Designing a minibinder against a putative adenylate kinase

This site on a putative adenylate kinase mixes methionines and other nonpolar side chains with many acidic ones, and it extends from a group of helices to the edge of a strand. A binder has to cover the greasy surface without stripping water from charged groups that it cannot pair.

Target sequence: MSIILVGGSPGTGKTKVAKILGSKLSVEVISLGEFADESGCITVEDKARKTGIINEDCLVDALLKLTEDKSKRIVIEGHYIDLVPSSSVQWVFILRTHPEKLRARLSERSYSNEKVTENVEAEVMGVCQMDALDAFGEAEVFEIDTTELSAPQTAEKIDMMLKNKSSPTRIDWMSQLEEQGRLDEFLTD

Starting binder sequence: MKKEYLDDGLTEEEKEQILELAEKYAELMGIPDEFSESQERFVLRVLAIFYPPQFKGQRKYDDFD

Folding the sequences together gives this model.
Amino acid sequence: MSIILVGGSPGTGKTKVAKILGSKLSVEVISLGEFADESGCITVEDKARKTGIINEDCLVDALLKLTEDKSKRIVIEGHYIDLVPSSSVQWVFILRTHPEKLRARLSERSYSNEKVTENVEAEVMGVCQMDALDAFGEAEVFEIDTTELSAPQTAEKIDMMLKNKSSPTRIDWMSQLEEQGRLDEFLTD
Amino acid sequence: MKKEYLDDGLTEEEKEQILELAEKYAELMGIPDEFSESQERFVLRVLAIFYPPQFKGQRKYDDFD
């Protein structure tokens, strides 16, 4: 299995980007959240807030079965792509969105302020980036700033990166906001 | 990093686990020096939310996107 991972915090556009990329490459796209649910690995805590708990061992075991066929190329998208077995992963793309824009996007949806705040804080810190670097290493992880890109533009950039080897870049919102004197705007006490 | 920025409801062992994860975060992100006070508070708060010590082998599920 040759896997292209498309990850990022909620609101970064990973789902739409992955679908467009899969169409461009003529490959199957798997939503990790849907796969985890269909595999019975999620316990729902609050249906109104659409939150739950993922059993990591359950999901890893299901992914090992999914990735047994080494003849296929697929795109997997999700928030917690670090759980995908690294031996099958060829590329990792982490979509990043400036926290201010992310907050605006998430606030337009019917989610609690707490859920919006938590996910914006996760993007400021780079939780998805941290998980990906830990699981796959620096050489395999590529970050894309989607703040001013549409989903088609982001998918095109990924397609170009698949064809042209480039050095990974890193996006550090927390340090950027601290340098600007703005980090406290995102800190919940 | 300072344990006083962590919730008083956590045990000393739970606080130590989060502090270890904060050190791992700094290494992975390539941050060479100590965080500012604001950065420390931010990192510790977010890690406690997304990696609660009592939920080993578990991950928060959000069905956004």

The 65-residue binder meets the target with two helices, a short strand and their adjoining loops. All structures and all gains, losses and ties described here are computed, not measured. Each trial mutates the template, meaning the best design so far, and is compared with it.

The I31Y/F42L mutations boost predicted affinity for the target. In a binder loop, Ile31 has no steady contact, whereas Tyr31 hydrogen-bonds to target Asp172 and rests against Met174. In the second helix, Leu42 keeps the phenylalanine's contacts with target Glu121, Val124, Met174 and Leu187 but gives up Leu183 and Phe186. The tyrosine is a plausible source of the gain, though neither mutation is tested alone. Both enter the template.

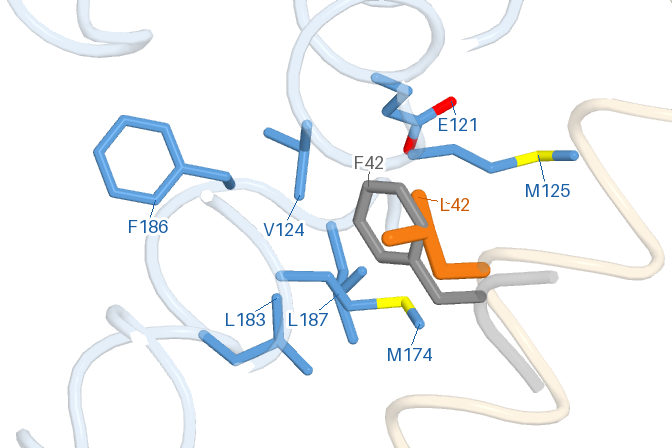
F42L is shown among target Glu121, Val124, Met174 and Leu187, with the old side chain gray, the new one orange and target residues blue. Dashes in these pictures mark polar contacts in a single prediction; only those that persist from model to model count as bonds in the text.

After F50M, the binder is expected to match the template in affinity. This second-helix position trades target Glu118 and Ala122 for Val127, apparently an even exchange. The template keeps Phe50.

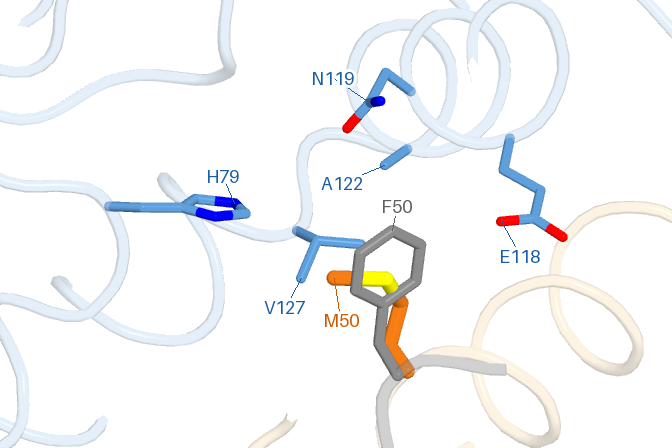
F50M is shown with target Glu118, Ala122 and Val127.

Following F64L, computed affinity is maintained. In the binder's tail, Phe64 touches target Pro10, Arg109 and Tyr111, while leucine reaches only Tyr111, so the ring's extra contacts seem to matter little. The template is unchanged.

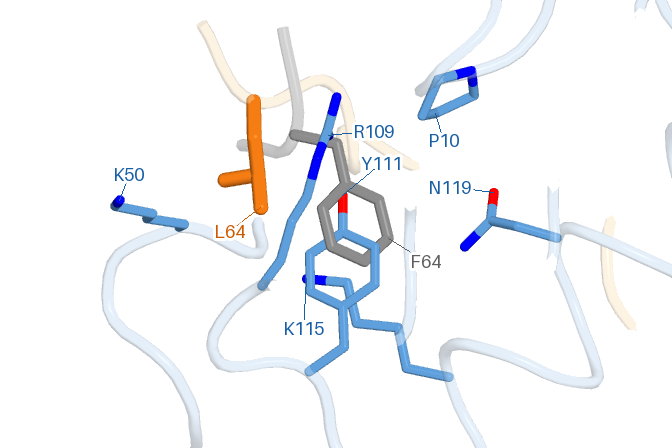
F64L is shown with target Pro10, Arg109 and Tyr111.

When S36V/F64P is modeled, the stability of the complex is essentially unaffected. Binder loop residue 36 loses its hydrogen bond to target Glu178, and Pro64 only grazes target Thr15. Binder Ser38 also loses its bond to target Asp184, but binder Phe35 and Gln39 make new contacts with Glu178, which may compensate. Neither mutation is kept.

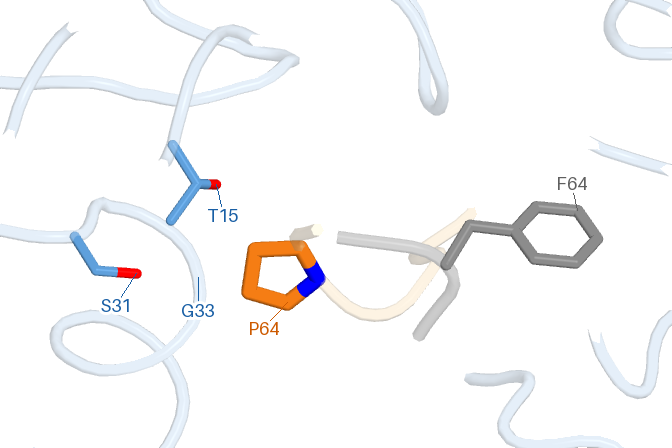
F64P is shown near target Thr15, with the old binder overlaid on the new pose.

The Y31R/Q39F/R45M variant is predicted to bind far less tightly than the template. Binder residue 31 leaves target Asp172 and Met174 for Ser175 and Glu178. In the second helix, Phe39 retains target Met174 but not Glu178 or Leu183, and Met45 forfeits the arginine's salt bridge to target Glu121 and its contact with Thr188. Any of these losses could contribute, and the set is discarded.

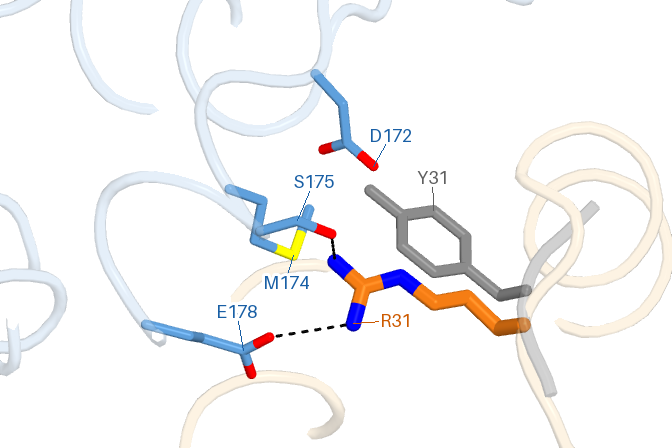
Y31R is shown with target Asp172, Met174, Ser175 and Glu178.

For this binder, L21T/F50W/Q58E helps predicted binding. Trp50 keeps target Glu118 and Ala122, adds His79 and Asn119, and hydrogen-bonds to the Glu118 backbone, which an indole NH can do and a phenyl ring cannot. Binder residue 21 still has no steady contact, and residue 58 still lies against target Ile53. That points to the tryptophan without isolating it. All three mutations are carried forward.

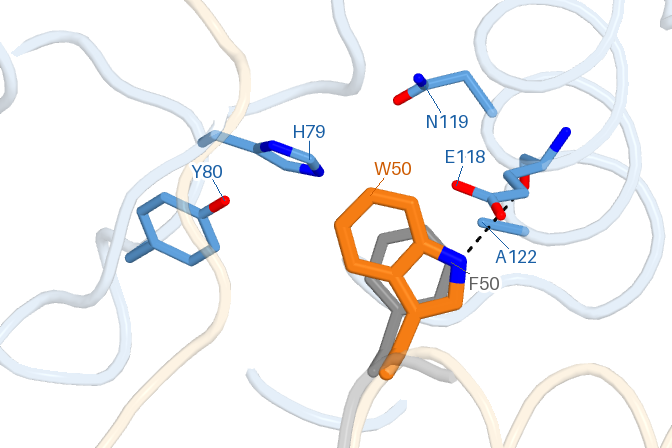
F50W is shown with target His79, Glu118, Asn119 and Ala122.

The Y25F mutation spares modeled affinity. This first-helix ring loses its hydrogen bond to the backbone of target Met125 but stays against Met125 and Met130 and adds Met174, suggesting that nonpolar packing matters more than the hydroxyl. The template retains Tyr25.

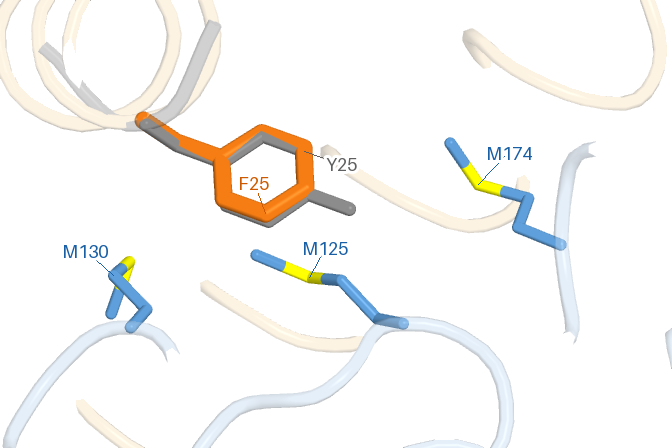
Y25F is shown with target Met125, Met130 and Met174.

After S38A/Q39R, the binder shows a predicted loss in affinity. Early in the second helix, Ala38 cannot make the serine's hydrogen bond to target Asp184. Arg39 gains a salt bridge to target Glu178 and a hydrogen bond to Ser175 but leaves Leu183. The new polar contacts apparently do not repay the losses, and the pair is dropped.

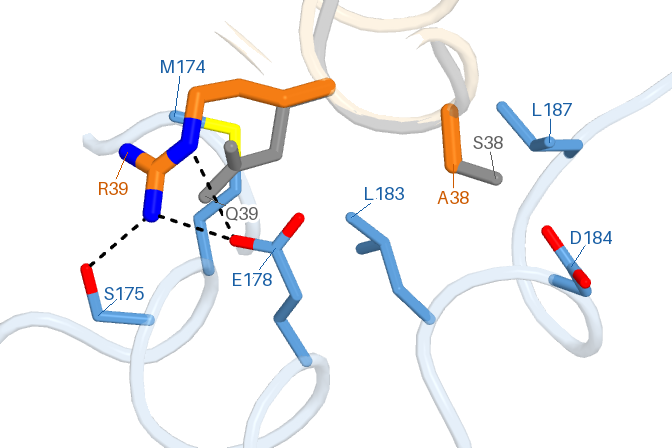
S38A/Q39R is shown with target Ser175, Glu178, Leu183 and Asp184.

Following K60P, computed affinity decreases. In the binder's strand, proline preserves a backbone hydrogen bond to target Tyr80 but removes the salt bridge to Glu118. The missing charge is a likely cause, although proline's restricted backbone may also suit the strand poorly. Lys60 stays.

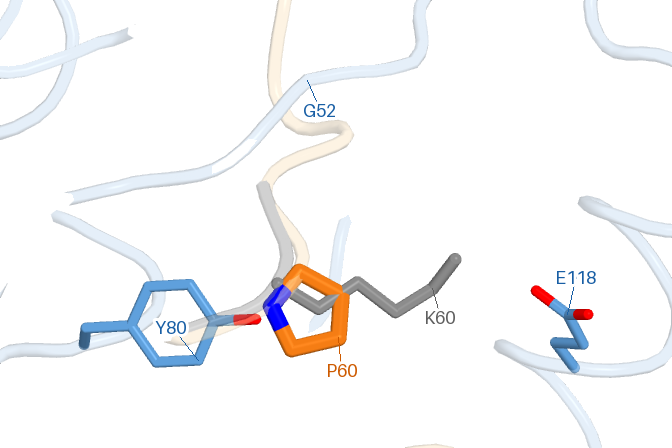
K60P is shown with target Tyr80 and Glu118.

When Y25F/K60P is modeled, the complex is destabilized. Binder Phe25 again sits among the target methionines without its hydrogen bond, and Pro60 again lacks the bridge to target Glu118. The single mutations implicate the proline, and the template stands.

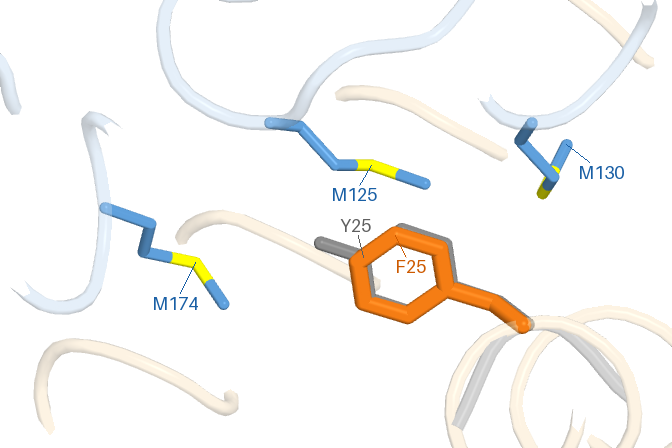
Y25F is shown beside target Met125, Met130 and Met174.

The M29N/S38F variant is expected to bind less tightly than the template. In the first helix, Met29 covers target Gln129, Met130 and Leu133, whereas the shorter, polar asparagine only hydrogen-bonds to Gln129. Binder Phe38 loses the hydrogen bond to target Asp184 but spreads over Leu183, Asp184 and Leu187. Lost methionine packing may explain the result, though the two effects are not separated. Neither mutation is adopted.

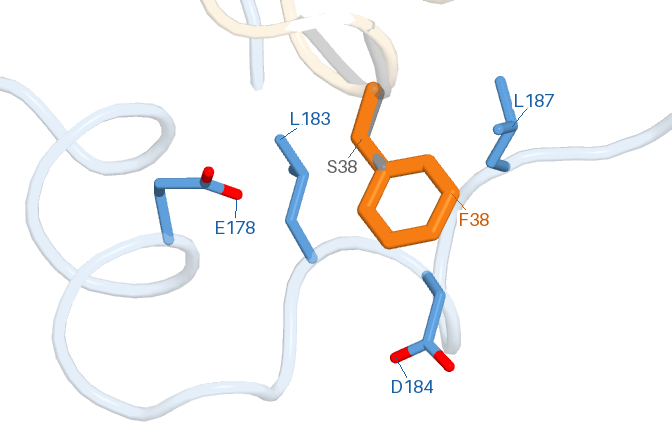
S38F is shown with target Leu183, Asp184 and Leu187.

For this binder, L28I/D62N is predicted to be binding-neutral. Ile28 in the first helix adds target Leu133 to Met130 and Asp134. In the tail, Asn62 removes a negative charge near target Glu118 but loses a hydrogen bond to Asn119. These small changes may cancel, and the template is unchanged.

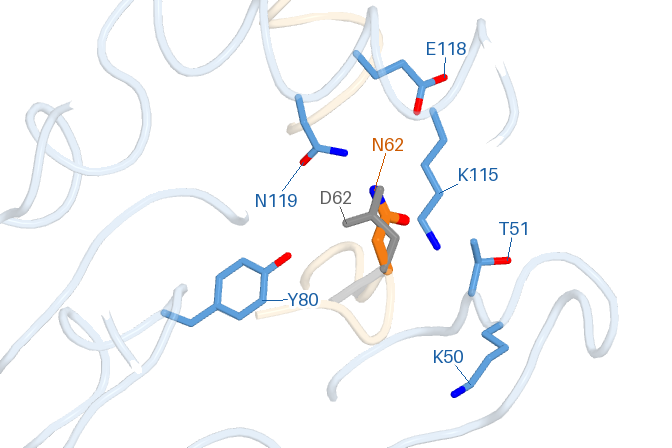
D62N is shown with target Lys115, Glu118 and Asn119.

The V43F/V46M mutations severely compromise predicted affinity. Both second-helix valines lie against target Met125. Phe43 loses target Met174, while Met46 reaches nothing new. Binder Tyr25 also comes off target Met125, and binder Tyr31 loses its hydrogen bond to target Asp172. The added bulk probably disrupts a closely fitted core, so the valines stay.

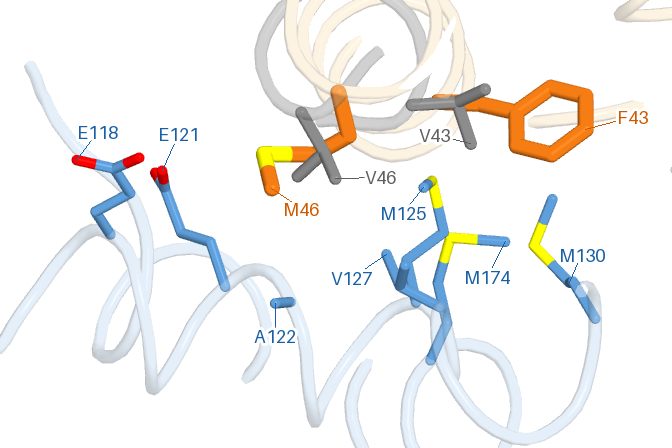
V43F/V46M is shown with target Glu121, Met125 and Met174.

After Q54R, the binder shows a computed gain in affinity. At the end of the second helix, Gln54 has no steady partner, but arginine forms a salt bridge with target Asp131. Binder Arg59 gives up its own bridge to that aspartate while keeping target Glu56 and Asp82, so the benefit may come from sharing this acidic patch between two arginines. Q54R joins the template.

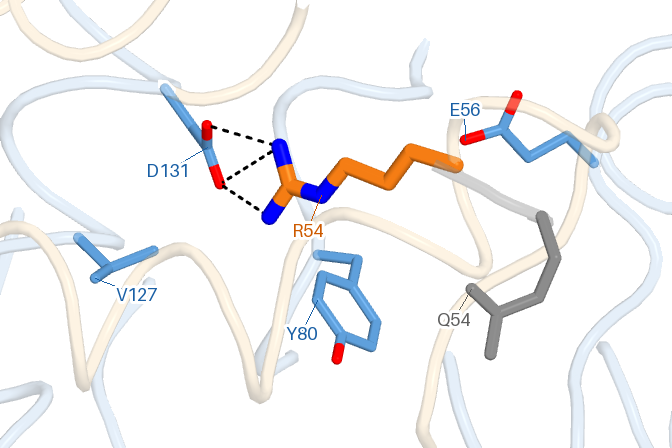
Q54R is shown with target Glu56, Tyr80 and Asp131, with the old binder overlaid on the new pose.

Following S38W, predicted affinity is maintained. Tryptophan exchanges the hydrogen bond to target Asp184 for broader contact with Leu183, Asp184 and Leu187. Because phenylalanine makes the same exchange, M29N now looks the likelier cause of the M29N/S38F loss. The template keeps Ser38.

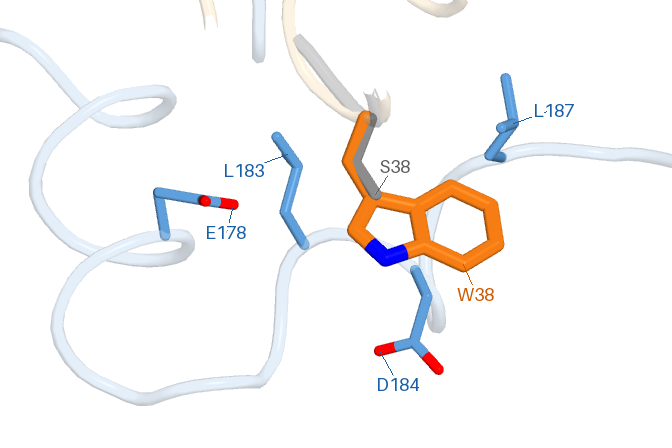
S38W is shown with target Leu183, Asp184 and Leu187.

When Y51I/R59M/Y61N is modeled, the complex is destabilized. Second-helix residue 51 loses target Met130 and its hydrogen bond to Asp131. In the binder's strand, Met59 cannot form salt bridges with target Glu56 and Asp82, and Asn61 loses target Ile42. Backbone pairing with target Ile54 and Gly52 survives, suggesting that the side chains matter too, though their shares are unknown. The set is not kept.

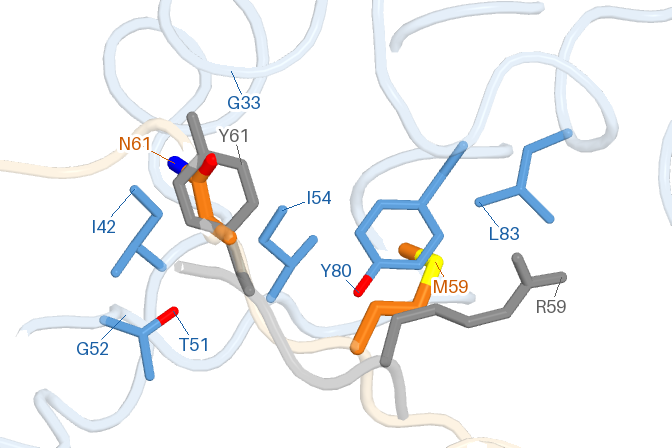
R59M/Y61N is shown with target Ile42, Gly52, Ile54 and Tyr80.

The D63W variant is predicted to bind about as tightly as the template. This tail residue leaves target Pro10 and a salt bridge with Lys14 to lie along target Ile42, Lys50, Thr51 and Gly52, making backbone hydrogen bonds to Lys50 and Lys115. The contacts do not explain why this brings no gain. Asp63 stays.

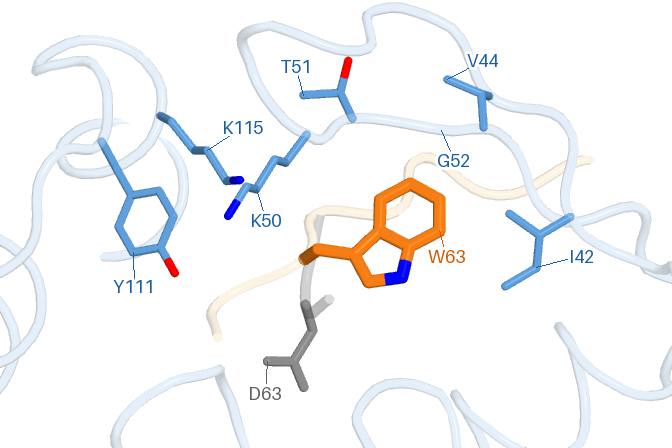
D63W is shown with target Ile42, Lys50, Thr51 and Gly52.

The best design overall carries L21T/I31Y/F42L/F50W/Q54R/Q58E. It is predicted to bind far better than the starting binder, and its interface is modeled with confidence.

Final binder sequence: MKKEYLDDGLTEEEKEQILETAEKYAELMGYPDEFSESQERLVLRVLAIWYPPRFKGERKYDDFD

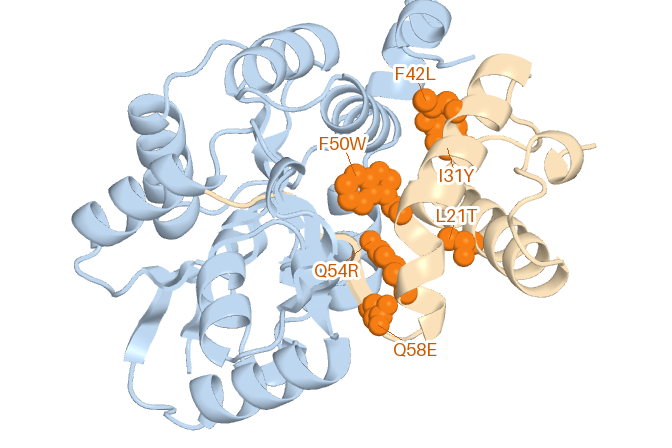
The final complex is shown with the target pale blue, the binder pale orange and the side chains that differ from the start as orange spheres.

The predictions favor a closely fitted nonpolar core over target Met125, Met130 and Met174. On the binder, this means compact Val43 and Val46, Leu42 beside them, an aromatic ring at 25 and probably methionine at 29. Around that core they favor aromatics that also hydrogen-bond, namely Tyr31, Trp50 and Tyr51, although the evidence for each comes from combined mutations.

They also favor positive side chains opposite the target's acids: binder Arg54 at target Asp131 and binder Lys60 at target Glu118 most clearly, with binder Arg45 and Arg59 as likely contributors. Binder positions 38, 63 and 64 tolerate quite different side chains. The changes to avoid are extra bulk at 43 and 46 together, proline at 60, and combinations that replace Gln39, shorten Met29 to a polar residue or remove the arginine salt bridges.